The target is a cyclase from Actinomycetota, possibly just one domain of it. The binder is a nanobody, and both chains are numbered sequentially.

Target sequence: MTTLRIEHPTPDYDAWKQVFDADPLGREQSGVRGYRILRSVGDPTLVMIDLDFDSAGEAESFLTRLRVLWQSNPLLTGNPKARVVETAESKDY

Starting nanobody: QVQLQESGGGLVQAGGSLRLSCTVSGRTINPLASGWFRQAAGKGREFVAAMNWKDDIKYHTDSVKGRFTISKDSAKNTMYLQMNSLKPEDTAVYYCAHRDRDRNNGNGRGTVNWGQGTQVTVSS

The site spans two helical stretches, around the target's A15–A22 and V68–S72, and neighboring loops, including N73–N79. All structures here, and all verdicts on binding, come from computation rather than measurement.

## Step 1: R109L

Q: The binder's R109, in CDR3, forms a salt bridge with the target's D43. Does R109L make the binder less sticky?

A: Yes, it is predicted to be less sticky. No reliable pose emerges; leucine cannot pair with aspartate, which may explain the loss.

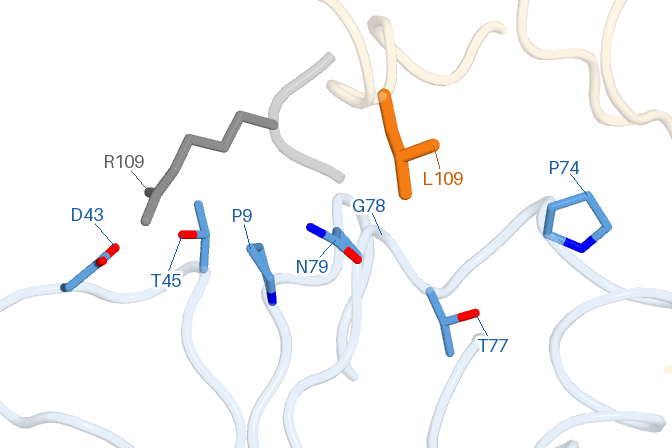
R109L overlaid on the parent pose near target D43 and T77, with the old side chain gray, the new one orange and target residues blue. Only one of the repeated predictions is pictured each time, with dashes for its possible hydrogen bonds; the text counts only contacts that most of the models share.

## Step 2: G35Y

Q: The binder's G35, in CDR1, grazes the target's L75. Would G35Y help or hurt?

A: Hurt, badly, in the prediction. The binding mode becomes uncertain, perhaps because a ring cannot fit where glycine sits.

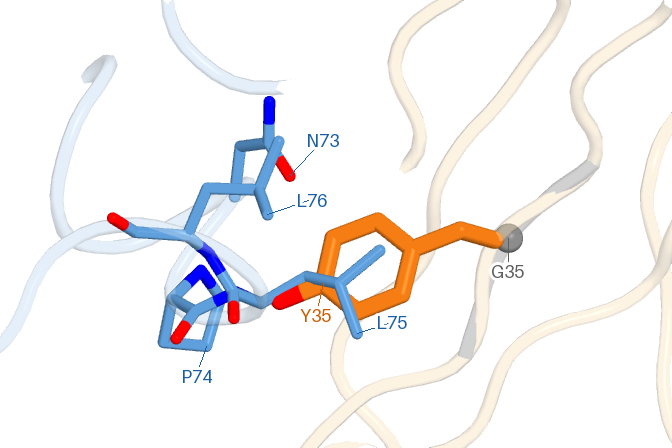
G35Y overlaid on the parent pose near target P74 and L75.

## Step 3: G110N

Q: CDR3's G110 brushes the target's P11. Would skipping G110N mean missing a better binder?

A: Yes, predicted binding improves, and this becomes the parent sequence. The pose shifts, with N110 lightly touching target L76–G78. The binder's A33, F37 and F47 gain packing against S72, L75 and A22 respectively, while CDR1 loses contacts with P74 and L75, and R45 its hydrogen bond to Q18. The gain may come from this reseating.

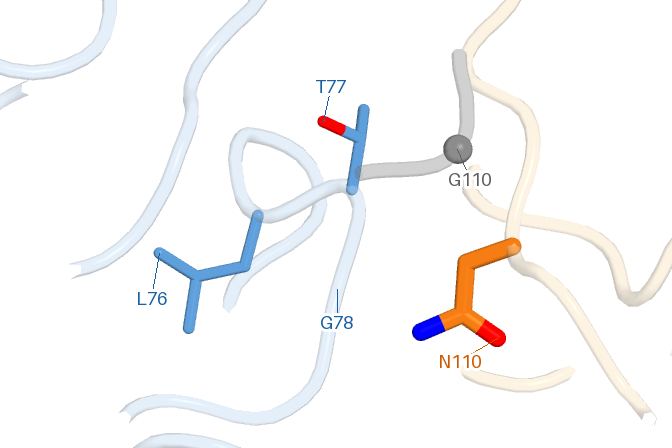
G110N near target L76, T77 and G78, with the old binder overlaid on the new pose.

## Step 4: S34R and D55Y

Q: CDR1's S34 skims the target's S72 and P74, and CDR2's D55 skims Q71. Would you expect S34R with D55Y to aid engagement?

A: No, they are predicted to hinder it severely. No dependable pose remains. Either larger side chain could crowd the interface.

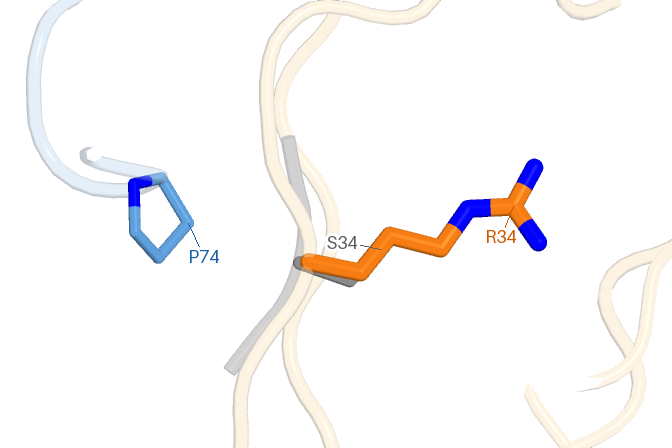
S34R overlaid on the parent pose beside target P74.

## Step 5: G35L

Q: The binder's G35 now grazes the target's P74. Does G35L reduce stickiness?

A: Yes, sharply, by prediction. As with tyrosine, the pose is unresolved, suggesting little room for a side chain.

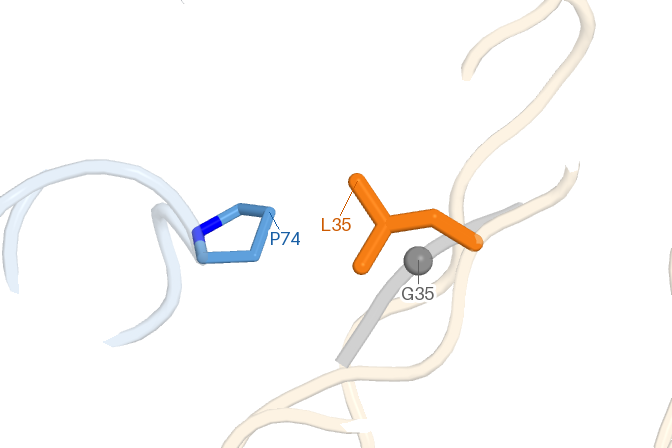
G35L beside target P74.

## Step 6: A50Q and I57T

Q: In CDR2, A50 brushes the target's S72 and P74, while I57 packs against V68 and makes a backbone hydrogen bond with S72. Would A50Q with I57T help or hurt?

A: Help, greatly, in the model, and both enter the parent sequence. Q50 hydrogen-bonds to S72 and lies against S72–P74, while T57 keeps only faint contact. The binder's Y59 trades V19 for L25, V112 gains L75, and N52 loses its backbone bond to S72. Glutamine plausibly fills a gap with a polar partner, but neither edit is tested alone.

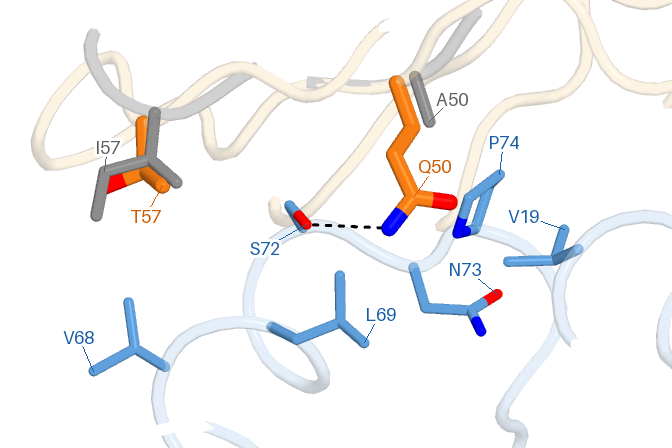
A50Q and I57T near target V68, S72, N73 and P74.

## Step 7: Q50L and A97W

Q: The binder's Q50 bonds to the target's S72, and CDR3's A97 rests on P74. Would dropping Q50L with A97W forfeit a better binder?

A: No, predicted binding falls steeply, with no trustworthy pose. Leucine cannot make that hydrogen bond and tryptophan may crowd P74; either could be responsible.

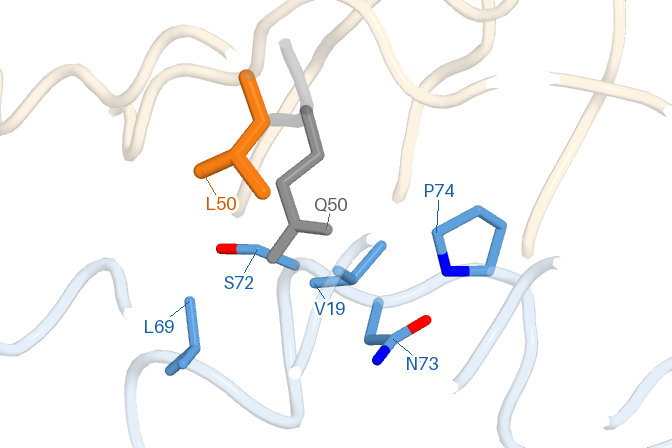
Q50L near target S72, N73 and P74.

## Step 8: G35K and N52L

Q: The binder's G35 grazes the target's P74, and CDR2's N52 lies against Q71 and S72. Should G35K with N52L aid engagement?

A: No, they should hinder it greatly, and the model settles on no pose. Lysine fits the pattern of crowding at 35, though N52L may contribute.

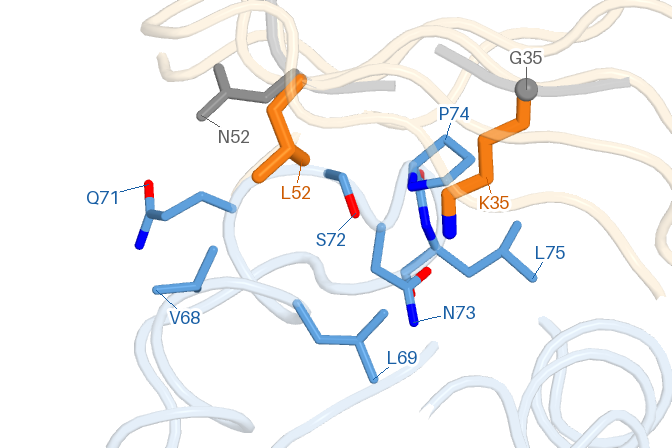
N52L and G35K overlaid on the parent pose near target Q71, S72 and P74.

## Step 9: A33V and R109Q

Q: CDR1's A33 nestles against the target's S72 and N73; the binder's R109 now just brushes P9 and T77. Is the A33V, R109Q variant less sticky?

A: Yes, far less, as computed. Its placement is uncertain. Valine may be too wide here, but the edits cannot be separated.

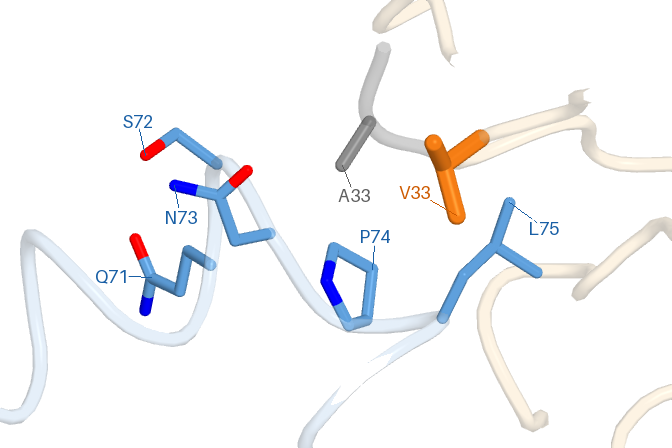
A33V near target S72, N73 and P74.

## Step 10: Y59M

Q: CDR2's Y59 packs against the target's P24, L25, L69 and S72. Would Y59M help or hurt?

A: Hurt, considerably, by prediction. Methionine keeps only P24 and L69, so a flexible chain seems unable to cover this patch as the ring does.

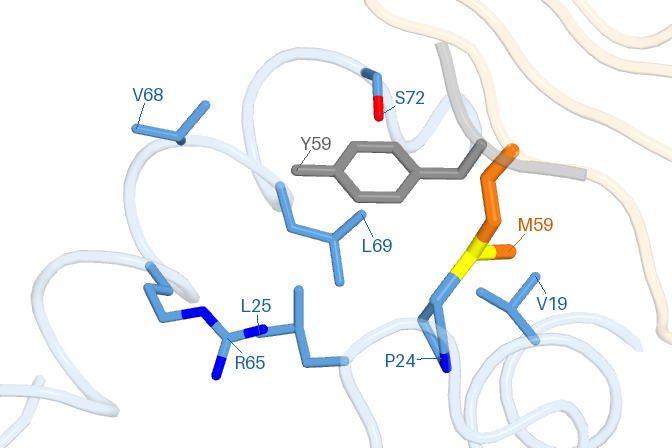
Y59M near target P24, L25, L69 and S72.

## Step 11: Y59V and A97G

Q: The binder's Y59 covers that same patch, and A97 meets the target's P74. Would omitting Y59V with A97G cost us a better binder?

A: No, computed binding declines heavily. No convincing pose appears. Both edits shrink side chains, probably leaving gaps.

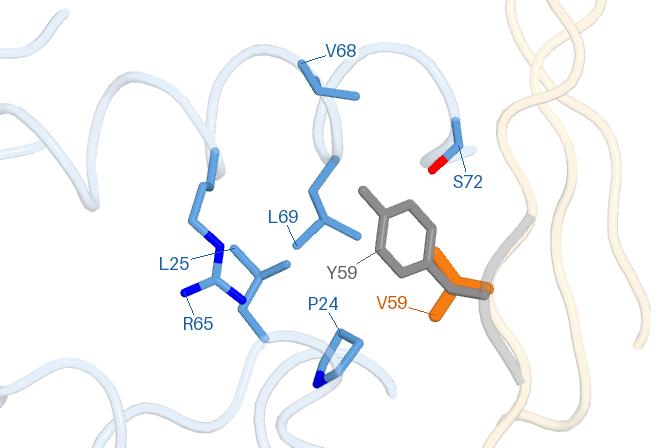
Y59V overlaid on the parent pose near target P24, L25 and L69.

## Step 12: S34N

Q: The binder's S34 skims the target's S72 and P74. Would you expect S34N to aid engagement?

A: No, a large loss is predicted. Asparagine grazes only P74, a small difference that does not explain the result.

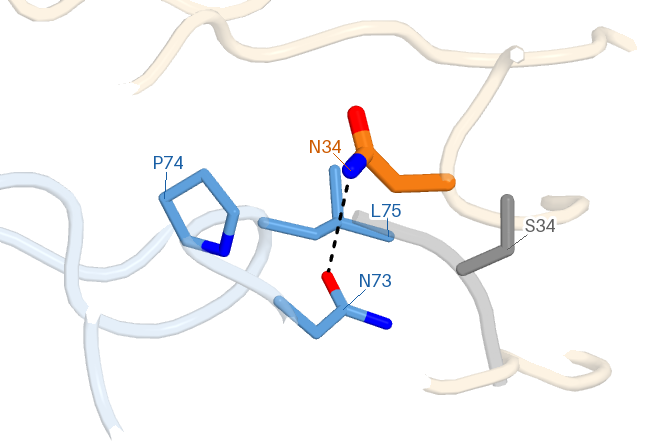
S34N near target N73, P74 and L75.

## Step 13: R99Y

Q: CDR3's R99 hydrogen-bonds to the target backbone at W70, N73 and L76, and packs against P74 and L76. Does R99Y lessen stickiness?

A: Yes, drastically, in the prediction, and the pose becomes unreliable. Arginine can donate to several backbone carbonyls at once, which tyrosine presumably cannot imitate.

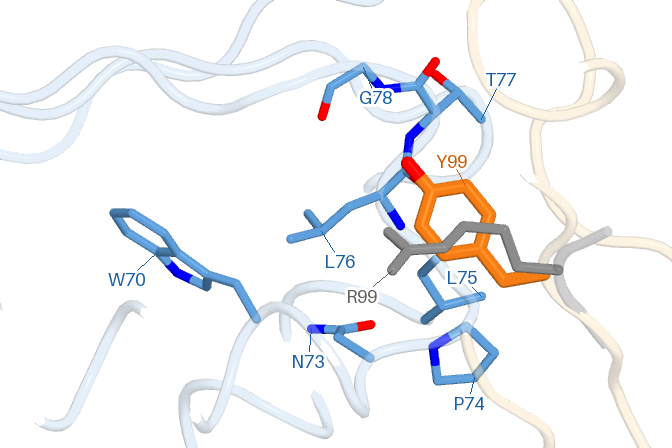
R99Y overlaid on the parent pose near target W70, N73 and L76.

## Step 14: R99I

Q: Starting again from the binder's R99 and its bonds to the target backbone, would R99I help or hurt?

A: Hurt, greatly, as modelled. The pose shifts, and isoleucine meets P74, L75 and G78 without those bonds. The binder's Q50 and W114 gain packing, while A33 and F37 lose some. Nonpolar contact apparently cannot replace the hydrogen bonds.

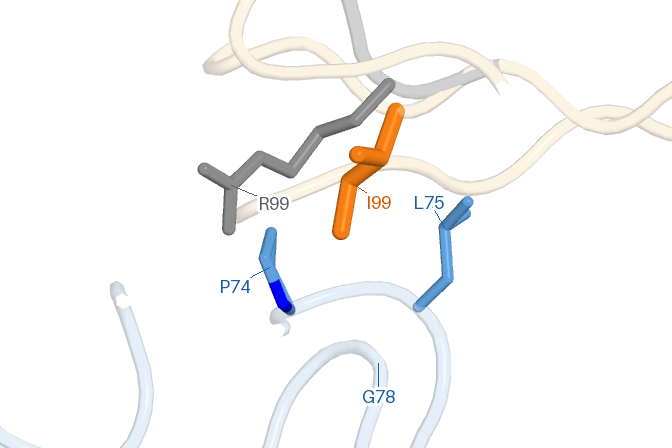
R99I near target P74, L75 and G78, with the old binder overlaid on the new pose.

## Step 15: Y59H

Q: The binder's Y59 spans the target's P24, L25, L69 and S72. Would leaving out Y59H mean missing a better binder?

A: No, predicted binding declines, though less than with methionine. Histidine also keeps only P24 and L69, and the binder's Q50 loses its bond to S72. A smaller ring seems a partial substitute.

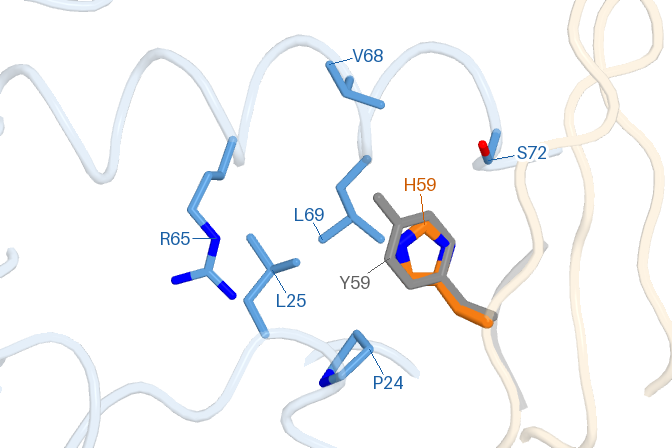
Y59H near target P24, L25, L69 and S72.

## Step 16: R109W

Q: The binder's R109 lightly touches the target's P9 and T77. Should R109W aid engagement?

A: No, it is predicted to hinder it strongly. Tryptophan does pack against G78, so contacts leave the loss unexplained; arginine's charge or flexibility may matter.

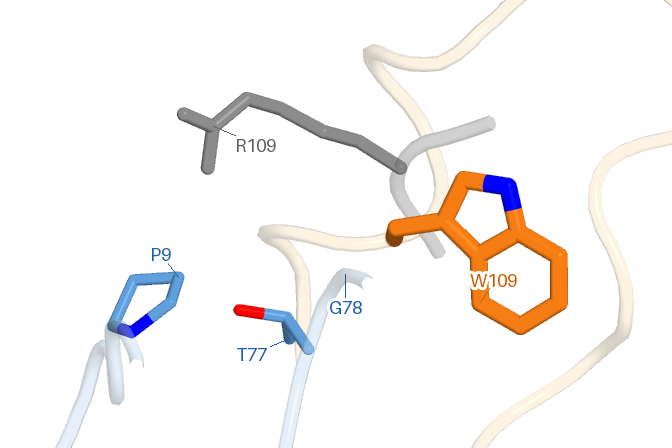
R109W near target P9, T77 and G78.

## Step 17: A97T

Q: The binder's A97 rests on the target's P74. Does A97T make it less sticky?

A: No, it is predicted to be stickier, and A97T joins the parent sequence. Threonine contacts the same proline, perhaps filling the space more snugly.

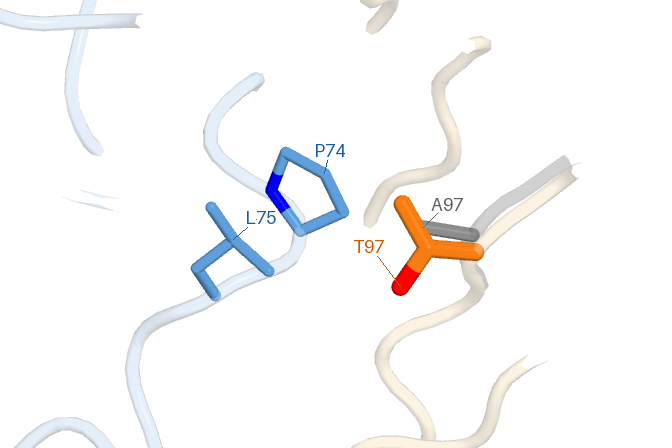
A97T beside target P74 and L75.

## Step 18: M51Q and N105D

Q: CDR2's M51 brushes the target's S72, and CDR3's N105 has no consistent target contact. Would M51Q with N105D help or hurt?

A: Hurt, severely, by prediction, leaving no credible pose. Contacts offer little explanation; either edit might disturb the binder's own loops.

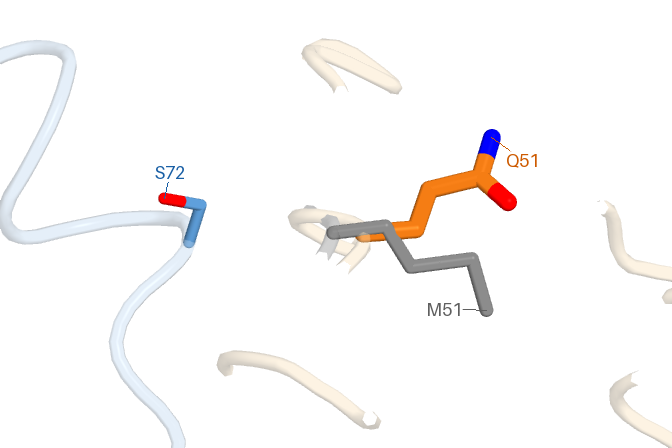
M51Q overlaid on the parent pose near target S72.

## Step 19: L32Y

Q: CDR1's L32 grazes the target's Q71. Would passing over L32Y forfeit a better binder?

A: No, computed binding weakens. Tyrosine packs against Q71, and the binder's N52 gains a bond to that residue's backbone. However, Q50 and V112 lose contact with P74, and R99 its bond to W70. A gain at the edge apparently costs more at the center.

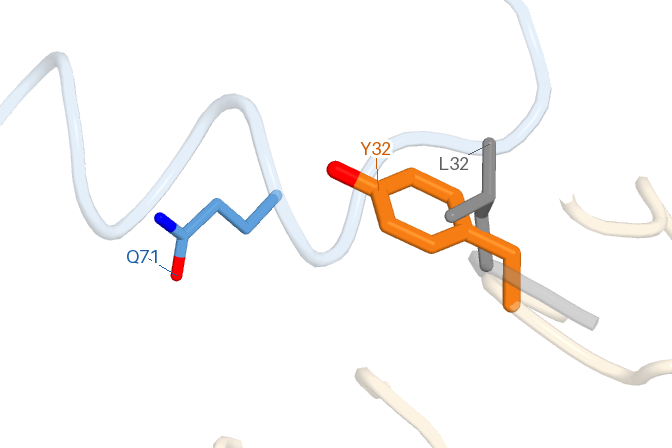
L32Y beside target Q71.

## What this target wants

The best design comes from step 17 and carries A50Q, I57T, A97T and G110N. It is predicted to bind far better than the start, with a confidently modelled interface.

Final nanobody: QVQLQESGGGLVQAGGSLRLSCTVSGRTINPLASGWFRQAAGKGREFVAQMNWKDDTKYHTDSVKGRFTISKDSAKNTMYLQMNSLKPEDTAVYYCTHRDRDRNNGNGRNTVNWGQGTQVTVSS

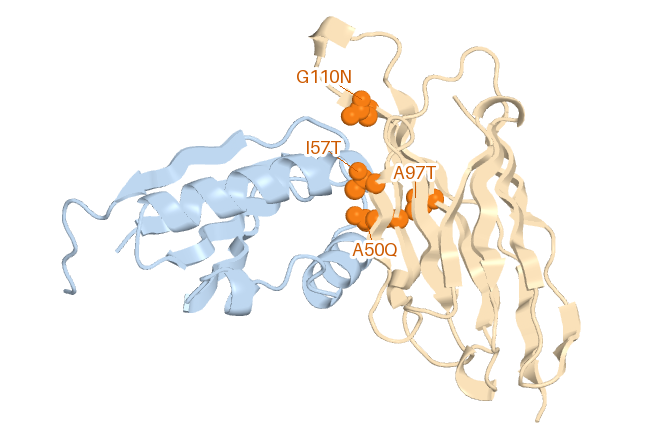
The final complex, with the target pale blue, the binder pale orange and side chains that differ from the start as orange spheres.

The predictions favor a close fit around the target's S72–T77. On the binder, that means arginine at 99 for backbone hydrogen bonds, threonine at 97 against P74 and asparagine at 110 beside T77. Glutamine at 50, supported only together with T57, supplies a hydrogen bond to S72. Tyrosine at 59 covers the largely nonpolar P24, L25 and L69 patch.

Other contacts are present but untested. The binder's F37, F47, V112 and W114 together cover the target's P11, A15, V19, A22 and L75, and R45 forms a salt bridge with D12.

The predictions also favor keeping the binder's A33, S34 and G35 small and retaining R109 despite its sparse contacts. They disfavor extra bulk in CDR1, smaller side chains at 59, and trading R99's hydrogen bonds for nonpolar packing.